Researcher: The target is secreted protein NIS1 from Fusarium: MRFSIAAASTALLALAEARITGIKVPKEIAVGEPFEAIIVRENYIQSVFDSSIVFGYAPEAQYPGTIGQIADSFALGKAESNKVEPLKKKLTIPEGTKGQGLITAALFSIYGASGSPTISEYNVTVTFGDKTSDEYVSSS

The starting design is a 67-residue minibinder: NEEREIMLRIAIKKLALYEAFYKNLQKQLKEFADDDDEEMKQFLQQNLPILEQIIKQLREKIKELRQ

Modelled complex:
């Protein structure tokens, strides 16, 4: 049977409504080399339009509402909104950054039926250096 | 003084963030020009001036802090 009732029901729930809930990055990041950031998504009770996500980096803790230096920004839009699958984006941190620091993502979203704007921030403490670890750490 | 310098650095970083959001939202509104989702089109239109106002205020603050 190509289309089961259970599979169709699960697919409809997965496609209906979802939001971004966090990011994951390598615990150790080699500066000057690309690495993958993972954008974590899950089911949600409202429709969301995720406009863009901007990644920043800093050698130390930053003032709330800022993200340090911009590493990159990614358009998401209609095509990448309300999905549950993790999204992967490549980033490179410029050479010269060394030691413990932060990766911060700022997400601009438009929530619900009223079109309410929301900015979400996700922070991860990492070590910038010569090596990108296989181990990933999650935002808080 | 040092307090003005810190405030200036924060404002410059916030401006860069909001300009990235605005530029992308502006592009998405253009992509929606032919889309039949009028409700989402209206939501994008409503949010564009909100970001414009924040950017304007940050630019004015930076100008004042540089004096």
């Amino acid at each position: 049977m190509r289309f089961s009732i259970a599979a169709a029901s699960t697919a409809l729930l997965a496609l209906a409504e979802a939001r971004i809930t966090g990011i994951k990055v390598p615990k150790e990041i080699a500066v000057g080399e690309p690495f993958e950031a993972i954008i974590v998504r899950e089911n949600y009770i409202q429709s969301v339009f995720d406009s863009s996500i901007v990644f920043g980096y800093a050698p130390e803790a930053q003032y709330p509402g800022t993200i340090g230096q911009i590493a990159d920004s990614f358009a998401l839009g209609k095509a990448e909104s309300n999905k549950v699958e993790p999204l992967k984006k490549k980033l490179t941190i410029p050479e010269g950054t060394k030691g413990q620091g932060l990766i911060t993502a700022a997400l601009f979203s438009i929530y619900g039926a009223s079109g309410s704007p929301t900015i979400s921030e996700y922070n991860v403490t990492v070590t910038f250096g010569d090596k990108t670890s296989d181990e990933y750490v999650s935002s808080s | 003084n040092e307090e003005r310098e810190i405030m200036l650095r924060i404002a410059i970083k916030k401006l860069a963030l909001y300009e990235a959001f605005y530029k992308n939202l502006q592009k998405q509104l253009k992509e929606f020009a032919d889309d039949d989702d009028e409700e989402m089109k209206q939501f994008l239109q409503q949010n564009l001036p909100i970001l414009e106002q924040i950017i304007k205020q940050l630019r004015e603050k930076i100008k004042e802090l540089r004096q």

How does it sit?

Modeller: Every structure and binding outcome here is a computed prediction, with nothing measured. The binder's first helix lies across target strands, with L17 on the target's V54 and A106, and F21 on those plus L107, F108 and I119. Its second helix touches target F49, F108 and the loop around G115, while binder D35 forms a salt bridge with target K78.

Researcher: Does editing the binder with F21R and I50V push affinity up or down?

Modeller: Far down, by prediction, with no reliable pose. Binder I50 only grazes target P117, but F21 covers a hydrophobic patch, where arginine's charge is probably unwelcome.

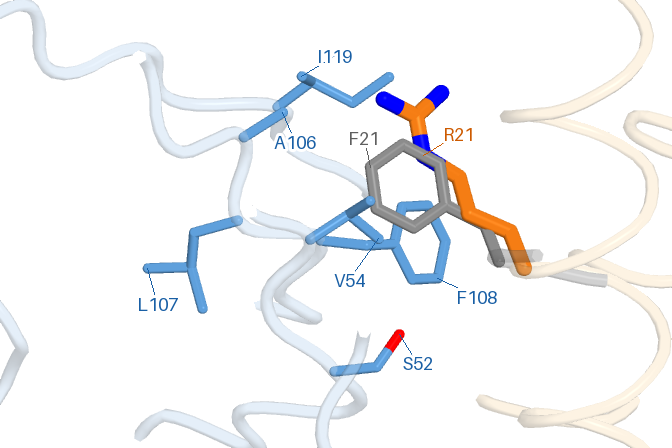
F21R on the earlier pose near target V54, A106 and F108, with the old side chain gray, the new orange and target residues blue. Here and below, any dashes link polar atoms that lie close in one sampled model; the discussion ignores those that don't recur across predictions.

Researcher: Would L17M, M40H and L51W strengthen the grip?

Modeller: No, the predicted grip is much weaker. Binder M17 trades target V54 for I67, H40 keeps F49, and W51 adds I119. Binder N47 loses target I110 and its hydrogen bond to G115's backbone, perhaps because the bulky tryptophan shifts the second helix.

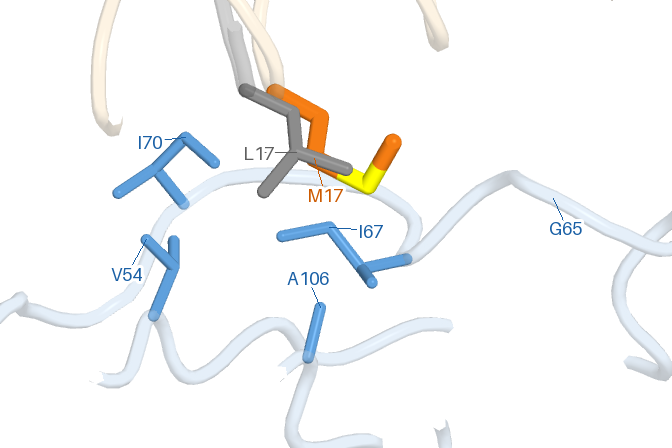
L17M near target V54, I67 and A106.

Researcher: Does binding get worse or better with K14E, L25R and L44A?

Modeller: Most likely far worse, and the model cannot place it confidently. In the parent sequence, these residues touch target G65, F108 and F49 respectively. Charging one leucine and shortening the other plausibly spoils the packing on both aromatic rings.

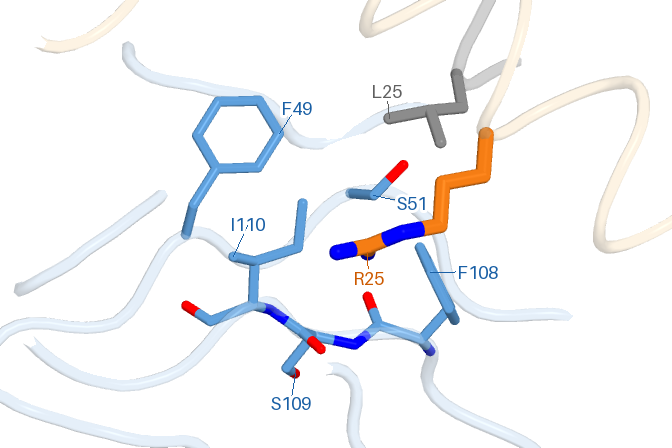
L25R on the earlier pose near target F49, F108 and I110.

Researcher: Is the design with N24D and F43H an upgrade or a downgrade?

Modeller: A predicted upgrade, and it becomes the parent sequence. Binder D24 hydrogen-bonds to target S52, where asparagine bonded to S51's backbone. H43 gives up some loop packing but bonds to target A113's backbone. Serine hydroxyls suit a carboxylate and exposed backbone suits histidine, so either edit could be responsible.

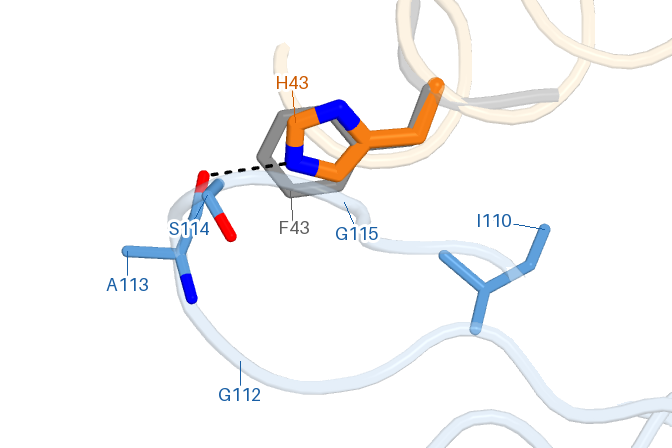
F43H near target A113, S114 and G115.

Researcher: Do A16V, L17K and D24E retain, exceed or fall short of the parent sequence's binding?

Modeller: They fall far short in the prediction, and the pose changes. Binder K17 leaves target V54 and A106 for a salt bridge with E121, E24 bonds to target S73 instead of S52, and V16 merely brushes target T66. The new salt bridge apparently cannot replace the original fit.

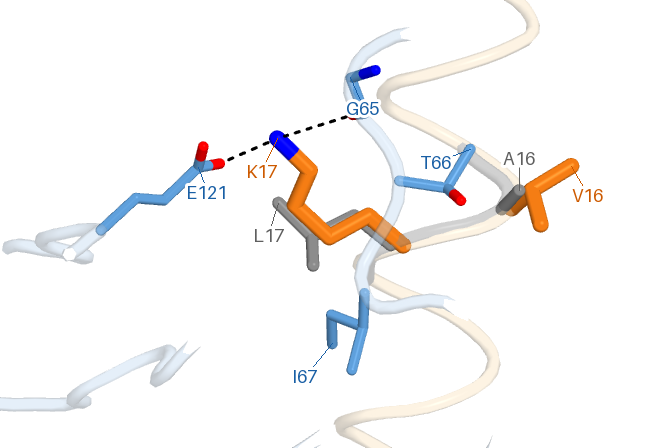
L17K and A16V near target T66, I67 and E121, with the old binder laid onto the new pose.

Researcher: Which way do K13Q and L51I move affinity?

Modeller: Up, the model predicts, so both join the parent sequence. Binder Q13 keeps target G68 but drops T66, and I51 stays on target F108. Binder A16 settles against target I70, while N47 swaps I110 for F108. These small shifts don't clearly explain the gain.

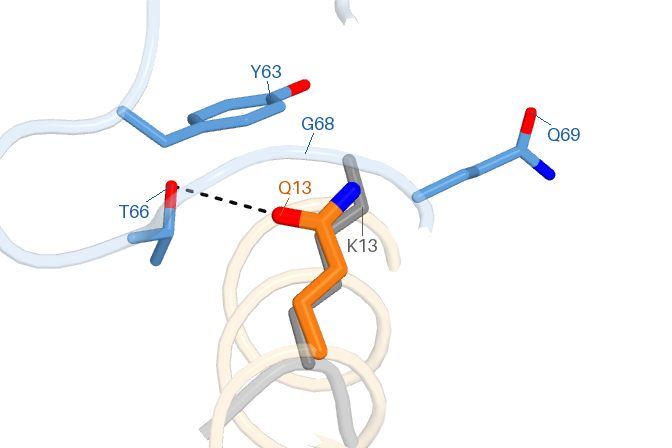
K13Q near target T66, G68 and Q69.

Researcher: Would Q13F, Y18Q and D24W tighten the hold?

Modeller: No, the predicted hold is far weaker, with no dependable pose. Binder Q13 touches target G68 and Y18 rests on I119 in the parent sequence. My suspicion falls on tryptophan, which may be too large for D24's polar spot beside target S52.

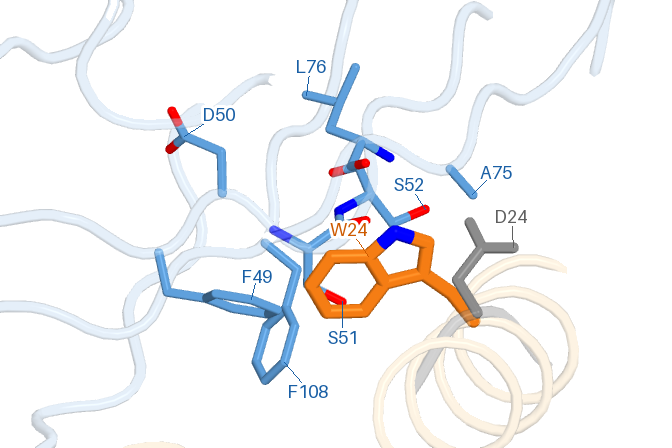
D24W on the earlier pose near target S51, S52 and A75.

Researcher: Is binding better or worse with A16S and M40I?

Modeller: Much worse, the model expects. Binder S16 still touches target I70, while I40 keeps F49 but loses methionine's reach to I110. Binder F32 and D35 also let go of target K78. A shorter, branched residue at 40 may unsettle that end, though the serine could contribute.

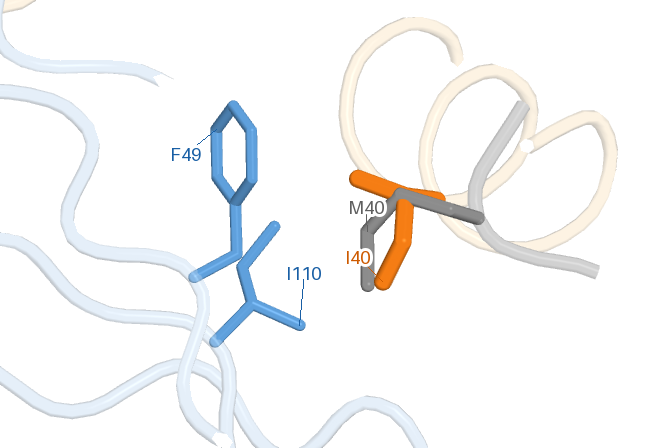
M40I near target F49 and I110.

Researcher: Are Q13Y and I51Y an upgrade or a downgrade?

Modeller: Neither; a predicted sideways move, so the parent sequence stands. Binder Y13 spreads from target G68 onto Y63, T66 and Q69, and Y51 keeps F108. However, binder L25 loses target F108 and N47 loses P117, possibly cancelling the benefit.

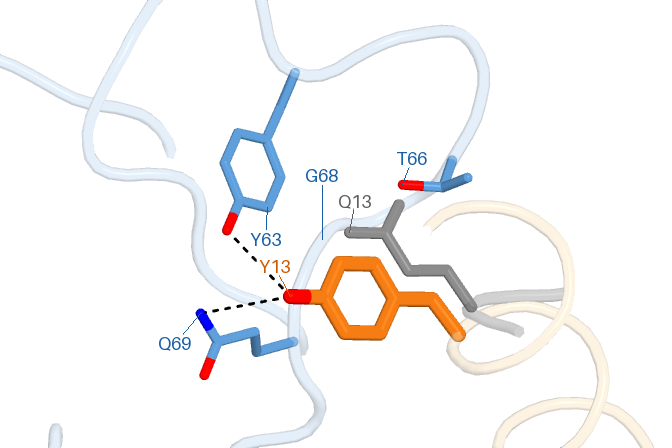
Q13Y near target Y63, T66, G68 and Q69.

Researcher: Do Q13S, H43N and L44R match, exceed or fall short of the parent sequence?

Modeller: Predicted binding falls far short. Binder S13 gains a bond to target I67's backbone, but N43 loses histidine's bonds to the backbone of A113 and G115. Binder R44 leaves target F49, as does F32. Uncovering that hydrophobic ring is a likely cost.

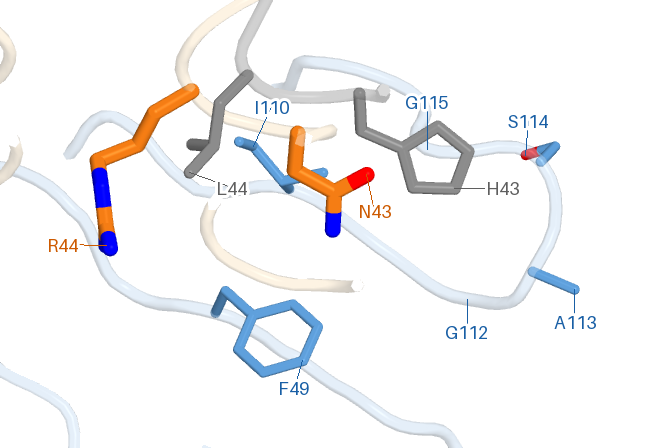
H43N and L44R near target F49, I110, A113 and G115.

Researcher: Do F21W and E39Q raise or lower affinity?

Modeller: Neither, as modelled, and they are not kept. Binder W21 fits the same patch and adds hydrogen bonds to the target backbone at S52 and A106, while Q39 bonds to A113's backbone. Losses may offset these: position 21 leaves target V54, and binder Y18 leaves I119.

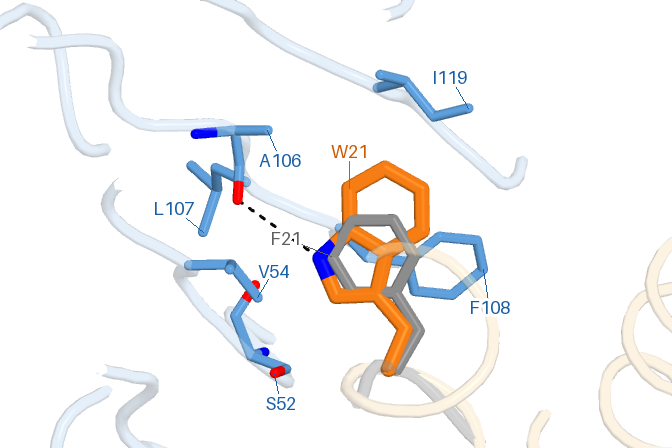
F21W near target S52, A106, F108 and I119.

Researcher: Would F21K, D24R and N47D strengthen the grip?

Modeller: No, it is predicted to weaken sharply, and no convincing pose emerges. The edits put charge on the hydrophobic patch around target V54, reverse the charge beside S52, and add an acid against F108 and P117. Any of these could be costly.

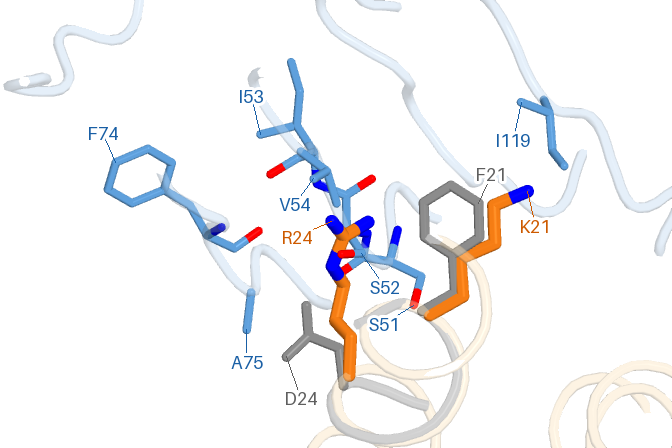
F21K and D24R on the earlier pose near target S52, V54 and A75.

Researcher: Does binding get worse or better with F21W, Q28L and H43G?

Modeller: Better, most likely, and this becomes the parent sequence. Binder W21 keeps target V54 this time, adds L107 and bonds to A106's backbone. L28 gives up glutamine's hydrogen bonds to target S51 but packs against F49, S51 and A75, plausibly a good match for leucine. G43 loses histidine's loop bonds, so those appear dispensable here.

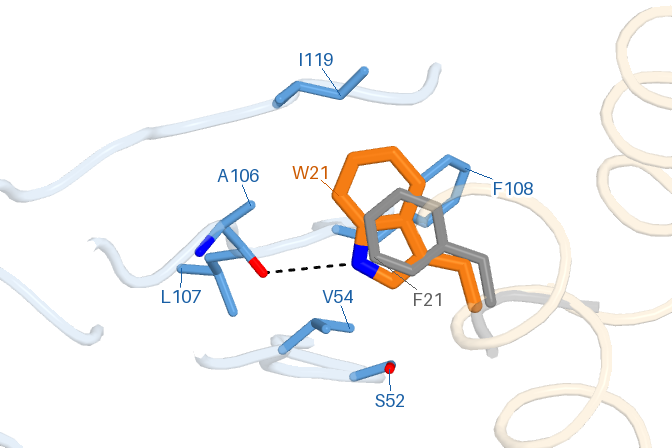
F21W near target V54, A106, L107 and F108.

Researcher: Upgrade or downgrade for Q13E and W21F?

Modeller: Neither, by prediction, so nothing carries forward. Binder F21 loses target L107 and the A106 bond, but Y18 regains I119, and E13 bonds to target G68's backbone. Either aromatic seems to serve at 21, which cautions against crediting tryptophan for the previous gain.

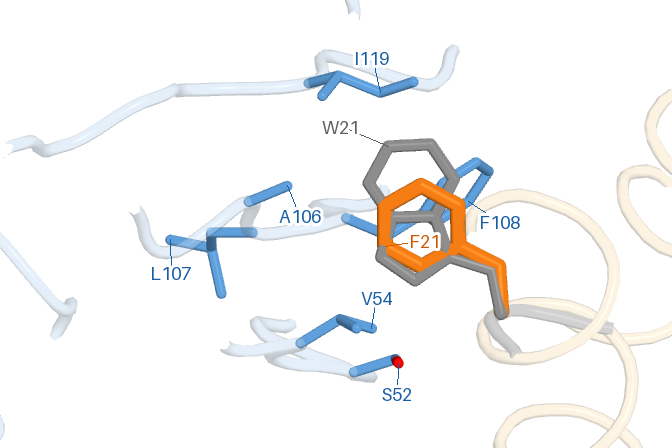
W21F near target V54, A106, L107 and F108.

Researcher: Do K14Y and L25D retain the parent sequence's binding, exceed it or fall short?

Modeller: They are predicted to fall far short, with the placement uncertain. Binder K14 lies along target G65 and T66, and L25 against S51 and F108. Aspartate there probably buries a charge against the ring, though tyrosine's share is unknown.

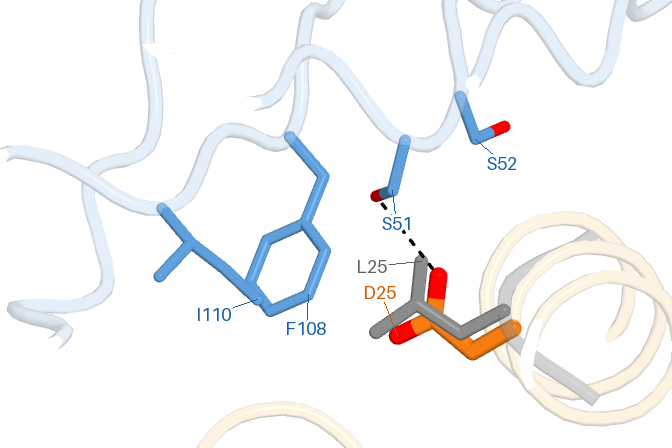
L25D on the earlier pose near target S51 and F108.

Researcher: Do Y18F and D24G push affinity up or down?

Modeller: Down, in the prediction. Binder Y18 only skims target I119, and F18 makes no lasting contact. G24 keeps a bond to target S52 through its backbone, but loses aspartate's bonds to S73 and F74's backbone. That loss, and glycine's poor helix stability, may explain the drop.

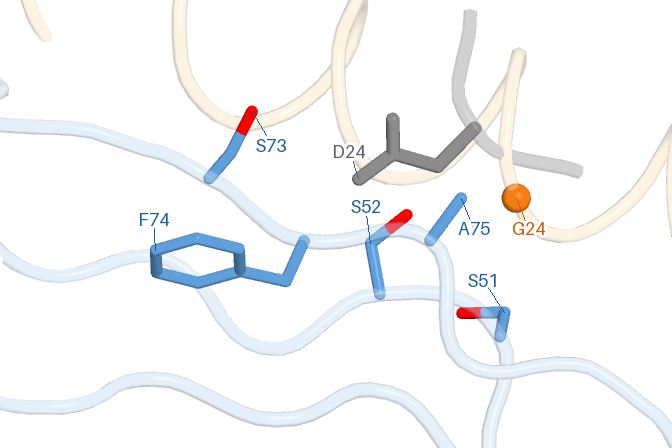
D24G near target S52, S73, F74 and A75.

Researcher: Which design is best overall, and what does this target want?

Modeller: The best carries K13Q, F21W, N24D, Q28L, F43G and L51I, with a confident modelled interface and far better predicted binding than the start: NEEREIMLRIAIQKLALYEAWYKDLQKLLKEFADDDDEEMKQGLQQNLPIIEQIIKQLREKIKELRQ

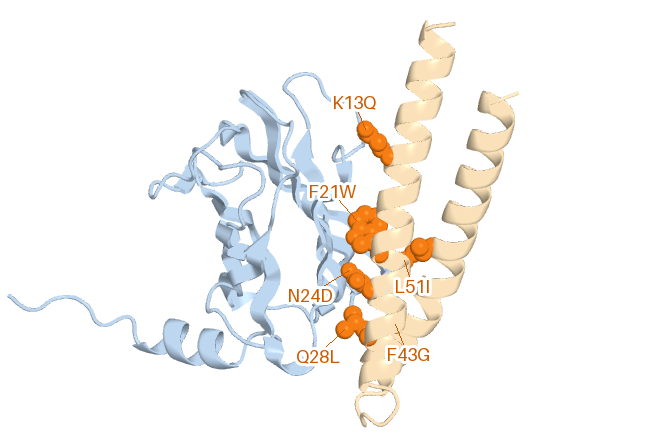
The final complex, target pale blue and binder pale orange, with side chains that differ from the start as orange spheres.

The predictions favor a hydrophobic stripe on the binder: phenylalanine or tryptophan at 21 over target V54, A106, F108 and I119, flanked by leucines at 17 and 25. Around target F49 they favor binder L28, M40 and L44, with D35 and D37 pairing with target K78 nearby. Binder position 24 suits a short polar side chain, with aspartate bonding to target S52 and S73 in the best design. Binder positions 13, 43 and 51 accept more variety.

They argue against charge at binder 17, 21, 25 or 44, and against lengthening or removing the side chain at 24. Because the edits come in groups, these preferences are inferences, and extra contacts alone do not guarantee better predicted binding.